# Mutations at the interface between a nanobody and a DUF2829 protein

This site asks a binder to cover exposed methionine and isoleucine side chains while also satisfying the carboxylates, arginine and backbone groups around them. It spans helices and loops of the target, a DUF2829 domain-containing protein from Eubacteriales. All structures and binding outcomes here are computed; none is measured.

Target sequence: MQQVLIIPVLLEERRMRPYSTYLSYKNIEQRMIHMTFEQILPELKAGKKVIRNGWSGAELYVKLVGEGQHDGEKLNPYFLINVSGEGYTVFSPTVCDILADDWKIIE

Starting nanobody: QVKLEESGGGLVQAGRSLRLSCAASEHLDDNYNVGWFRQAPGKERESVAVIGAGGSYISYADSVKGRFTISRDNAKKTLYLQMNSLKPEDTAVYYCAAKKVGSYYGISWGQGTQVTVSS

Numbering is sequential along each chain. In the starting model, the binder's framework and CDR3 cover target Ile28 and Met32, CDR1 hydrogen-bonds to the adjoining target backbone, and CDR2 meets target Asp101.

1. Binding after G54S, S56G and I107F is predicted to fall sharply, so the starting design stays. Binder Ser56 had hydrogen-bonded to target Asp101, and binder Ile107 had rested against target Glu29 and Met32. Glycine removes a hydroxyl and phenylalanine may crowd the target helix, but the variant has no reliable pose in which to check either idea.

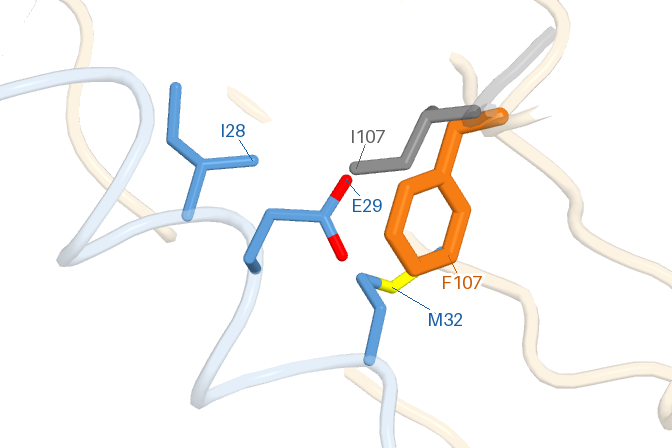
I107F overlaid on the earlier pose, with the old side chain gray, the new one orange, and target Ile28, Glu29 and Met32 blue. Each close-up shows one of several predicted models, with close polar atoms joined by dashes; the description keeps to bonds found in a majority of the models.

2. With D30N, N33T and Y57F, the nanobody is predicted to bind more loosely, and the mutations are dropped. Binder Asn33 had hydrogen-bonded to the backbone of target Met32 and His34, and binder Tyr57 to target Asn53. The new pose is uncertain, but threonine's shorter reach and phenylalanine's missing hydroxyl could cost these bonds.

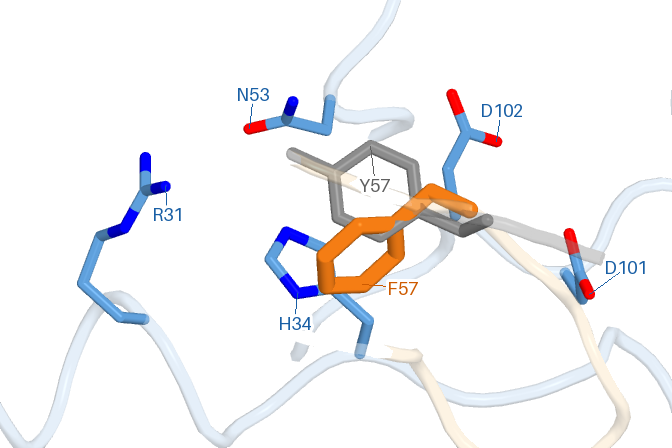
Y57F overlaid on the earlier pose, near target His34, Asn53 and Asp102.

3. Relative to the best design so far, the A53Q, G54R, S56Q and V101A variant is expected to bind better. Two small CDR2 residues that only grazed the target become long and polar. Binder Gln53 hydrogen-bonds to target Gln39 and the His34 backbone. Binder Arg54 forms a salt bridge with target Glu38, lies against target Thr36 and Asp101, and bonds to the backbone of target Leu99. Both also engage target Asp101 through their backbones.

These additions plausibly suit the acidic surface well enough to outweigh several losses, including the side-chain bond from binder Ser56, the packing of binder Val101, and the bond from binder Tyr57 to target Asn53. All four mutations are carried forward.

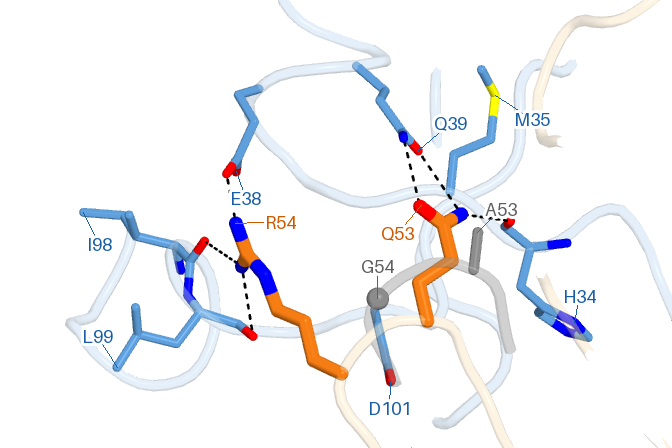
G54R and A53Q with target His34, Glu38, Gln39 and Asp101.

4. The G35D, G52E and A101I form is predicted to grip the target far less tightly and is discarded. Binder Gly35 and Gly52 had sat at the edge of target Met32 and Asp101, respectively. No dependable pose emerges, but carboxylates would be poorly matched to a nonpolar methionine and to another acid.

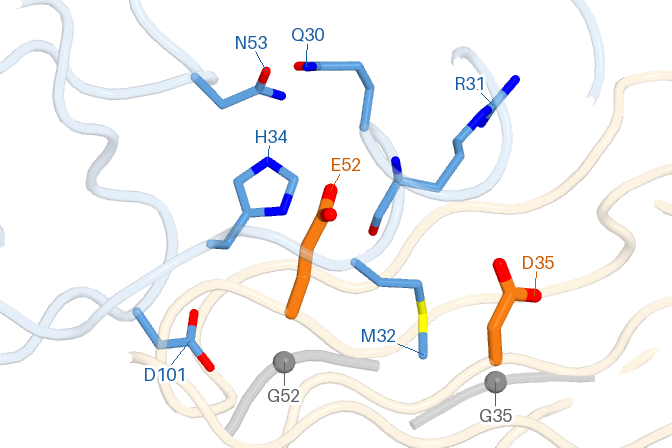
G52E and G35D overlaid on the earlier pose, near target Met32 and Asp101.

5. Modelled binding after R54G, Y57F, S59L and K99R is greatly reduced, and none is kept. The variant cannot be placed reliably. It lacks the arginine that paired with target Glu38 and the serine hydroxyl that bonded to target Arg31, so lost polar contacts are a plausible cause.

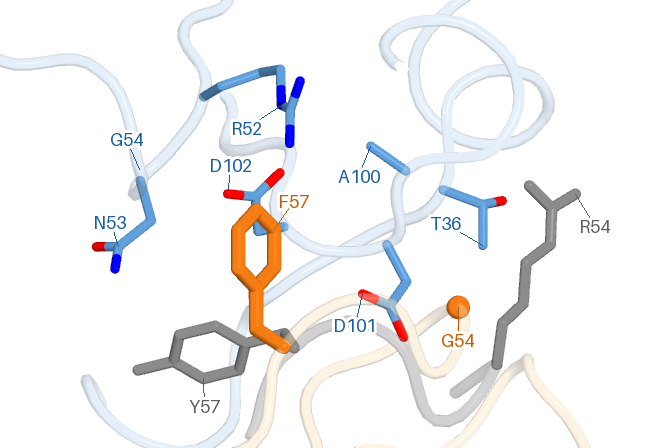
Y57F and R54G overlaid on the earlier pose, near target Thr36, Asp101 and Asp102.

6. With V50W, Y57H and K99F, predicted binding is much looser, and the set is rejected. Binder Val50 and Lys99 had both touched target Met32, with the lysine also pairing with target Glu29. Two aromatic rings may overfill this space, although the variant's pose is unresolved.

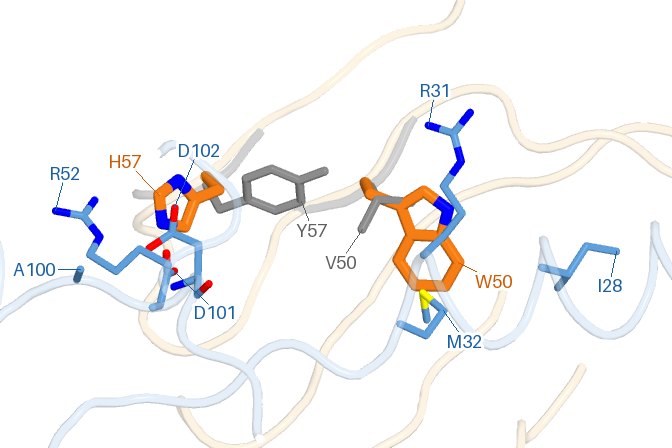
Y57H and V50W overlaid on the earlier pose, near target Met32 and Asp102.

7. Compared with the best design so far, G35N, V50A and Y57F give far worse predicted binding and are set aside. Binder Val50 had packed against target Met32, with binder Gly35 close by. Without a trustworthy pose, one can only infer that less nonpolar cover and an added amide suit the methionine poorly.

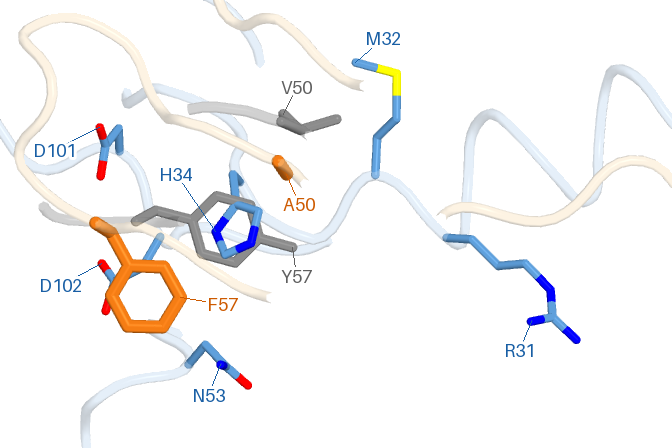
Y57F and V50A with target Met32, His34 and Asp102.

8. The Y57Q and A97L form has a far weaker predicted grip and is not retained. Glutamine removes the ring that lay against target His34 and Asp102, while leucine adds bulk where binder Ala97 just reached target Met32. Either could explain why no convincing complex emerges.

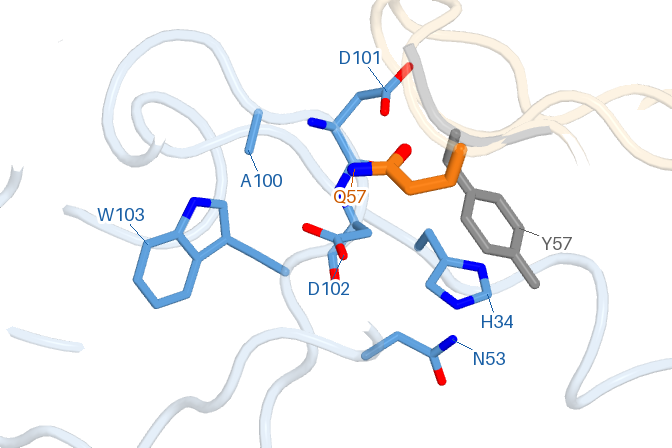
Y57Q overlaid on the earlier pose, near target His34, Asp101 and Asp102.

9. Binding after V34T, S59Y and G102Q is predicted to improve. Binder Tyr59 keeps the hydrogen bond that serine made to target Arg31 and adds packing against it, as binder Ser47 loses that contact. An aromatic ring is a natural partner for arginine's long, flat-tipped side chain. Binder Gln102, formerly a glycine near target Met35, now rests on target Gln39 and bonds to its backbone, while binder position 34 remains marginal. The gain cannot be assigned to one mutation, and all three are carried forward.

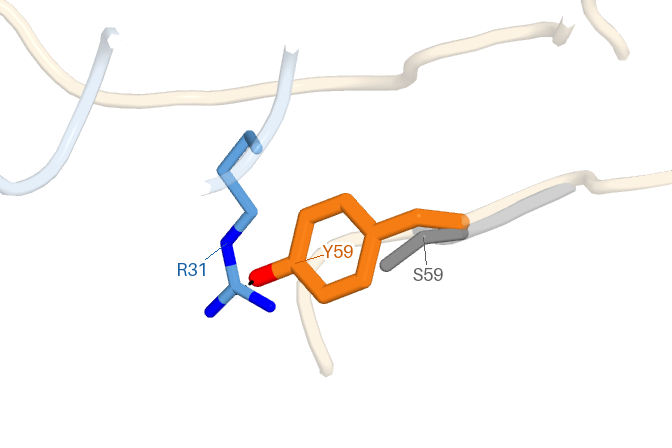
S59Y beside target Arg31, with the old binder overlaid on the new pose.

10. With Q56K, K99S and I107V, the nanobody is predicted to bind about as well as the best design so far, which stays in place. Binder Lys56 packs against target Leu99 instead of bonding to its backbone. Binder Ser99 still touches target Met32 and adds a bond to its backbone, whereas the smaller binder Val107 loses target Ile28 and Glu29. The pose shifts, and binder Tyr59 loses its hydrogen bond to target Arg31. Gains and losses may roughly cancel.

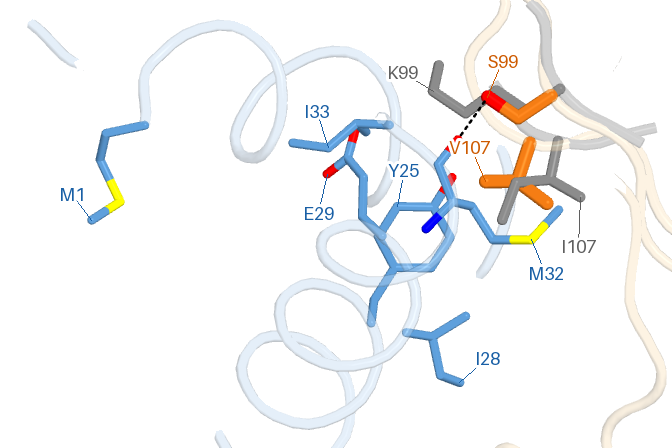
I107V and K99S with target Ile28, Glu29 and Met32.

11. Relative to the best design so far, the Y59T, A101L and S108Q variant is expected to bind far worse and is dropped. Threonine probably cannot reproduce the tyrosine's contacts with target Arg31, and leucine may be too large where binder Ala101 now meets target Met35. The pose is too uncertain to separate these effects.

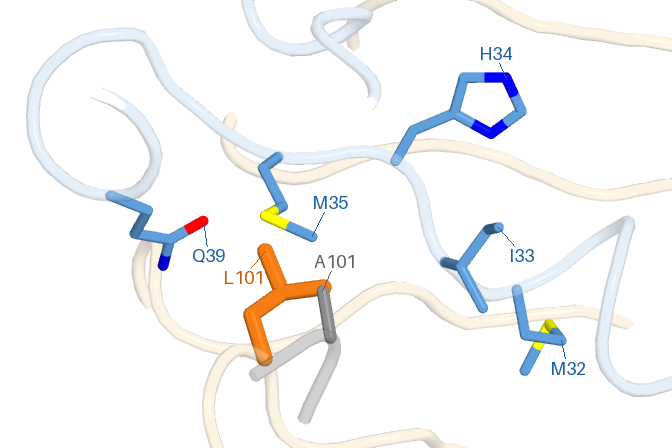
A101L overlaid on the earlier pose, near target Ile33, Met35 and Gln39.

12. The Y57W, K99T and I107T form is predicted to grip less tightly and is not kept. In a shifted pose, binder Trp57 preserves the tyrosine's contacts and also reaches target Arg31, while binder Thr99 stays on target Met32. Binder Thr107 gains a hydrogen bond to target Glu29 but leaves target Ile28 and Met32. That loss of nonpolar contact may outweigh the additions.

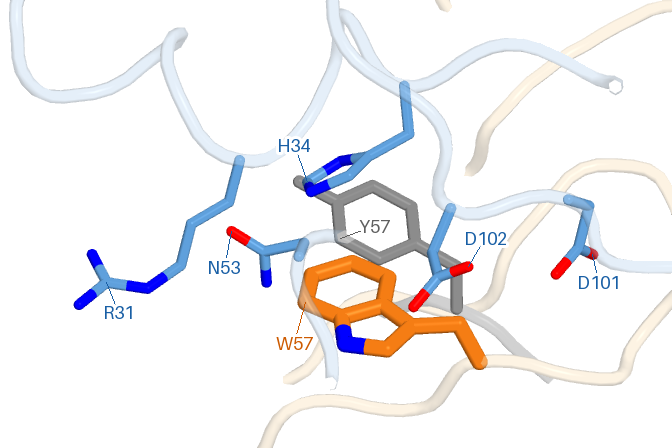
Y57W with target Arg31, His34 and Asp102.

13. Computed binding after Y57N, K99L, G106H and S108T drops steeply, and the set is rejected. Binder Asn57 replaces ring packing on target His34 with a hydrogen bond, and binder Leu99 touches target Ile33 as well as Met32. Binder positions 106 and 108 make no lasting contact. The pose shifts, which may be the real cost: binder Gln53 leaves target Thr36, binder Trp109 leaves target Ile28, and binder Tyr59 loses its bond to target Arg31.

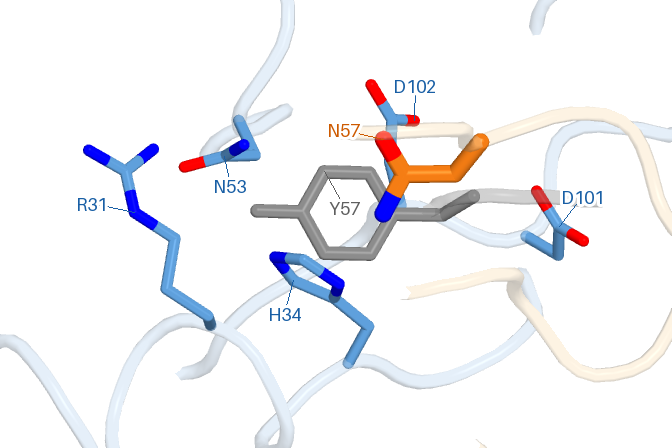
Y57N with target His34, Asp101 and Asp102.

14. With G52I and S108K, the nanobody is predicted to bind far more loosely, and neither is kept. Binder Ser108 had no consistent partner, whereas binder Gly52 lay just beside target Asp101. A branched side chain could push CDR2 away from that aspartate, though no reliable pose shows this.

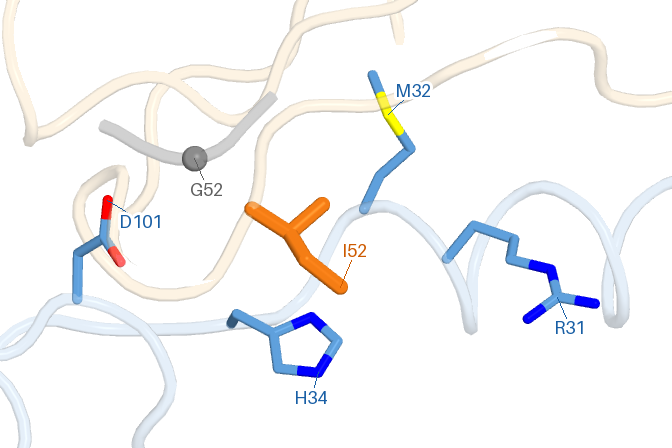
G52I overlaid on the earlier pose, near target His34 and Asp101.

15. Against the best design so far, G52L, Y105R and G106L give much worse predicted binding and are discarded. Neither binder Tyr105 nor Gly106 had engaged the target steadily, and the new pose is unresolved. Glutamate, isoleucine and leucine at binder position 52 have each accompanied a large loss, suggesting a need for glycine's small size or backbone freedom.

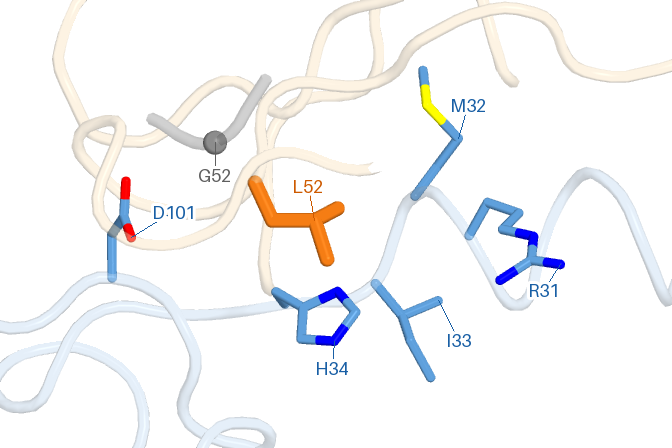
G52L overlaid on the earlier pose, near target Met32, His34 and Asp101.

16. The V50H and I107F form is predicted to hold the target far less tightly and is set aside. Binder Val50 and Ile107 had flanked target Met32 with compact aliphatic side chains. No credible pose results, but as in trials 1 and 6, rings may fit these positions poorly.

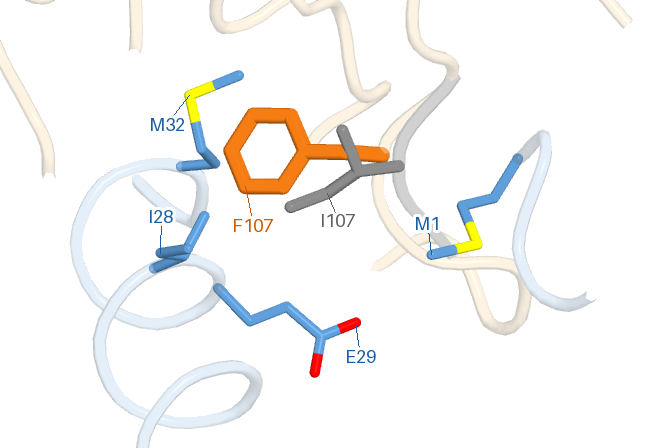
I107F overlaid on the earlier pose, near target Ile28, Glu29 and Met32.

17. Binding after Q56S and Y104P is predicted to improve, and both are kept. The restored binder Ser56 retains the backbone bond to target Asp101 but gives up the glutamine's bond to target Leu99. Binder Pro104, like the tyrosine, has no stable target contact, so local contacts do not explain the gain. Elsewhere, binder Ser47 gains a hydrogen bond to target Arg31, and binder Gln102 settles against target Met35, perhaps because proline restricts CDR3.

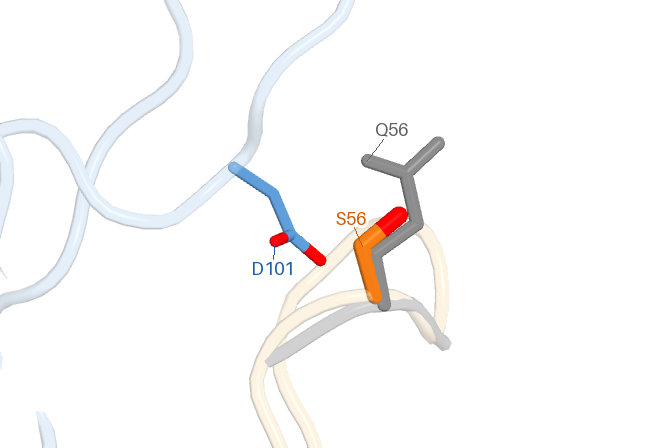
Q56S beside target Asp101, with the old binder overlaid on the new pose.

The design from trial 17 is the best overall, differing from the start by V34T, A53Q, G54R, S59Y, V101A, G102Q and Y104P. Its predicted binding is far better than that of the starting nanobody, with moderate confidence in the modelled interface.

Final nanobody: QVKLEESGGGLVQAGRSLRLSCAASEHLDDNYNTGWFRQAPGKERESVAVIGQRGSYIYYADSVKGRFTISRDNAKKTLYLQMNSLKPEDTAVYYCAAKKAQSPYGISWGQGTQVTVSS

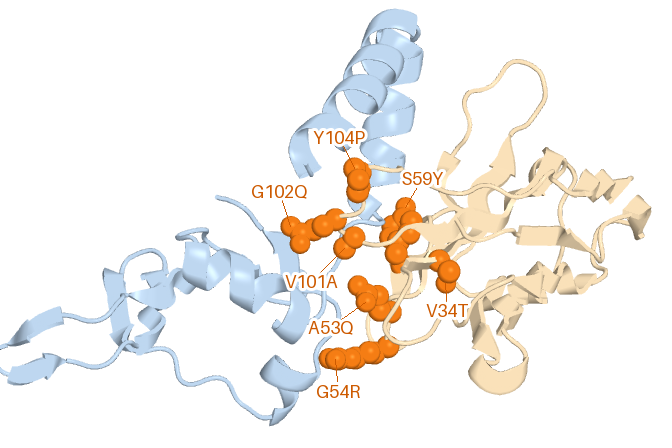
The final complex, with the target pale blue, the binder pale orange, and side chains that differ from the start as orange spheres.

The predictions favor a CDR2 whose backbone, from position 53 to 57, hydrogen-bonds to target Asp101. Around this anchor they favor long polar side chains, with binder Gln53 facing target Gln39 and binder Arg54 facing target Glu38. Tyrosines suit binder position 57, against target His34 and Asp102, and position 59, against target Arg31. Binder Asn33 bonds to the target backbone, while binder Phe37, Val50, Ile107 and Trp109 cover the patch formed by target Ile28 and Met32. Binder Ala101 and Gln102 meet target Met35. Binder Lys99 pairs with target Glu29, although a variant with serine there fares about as well.

The predictions disfavor replacing binder Gly35, Gly52 or Tyr57, placing rings at binder positions 50 or 107, and putting leucine or isoleucine at binder position 101. Because every trial combines mutations, each of these preferences remains an inference.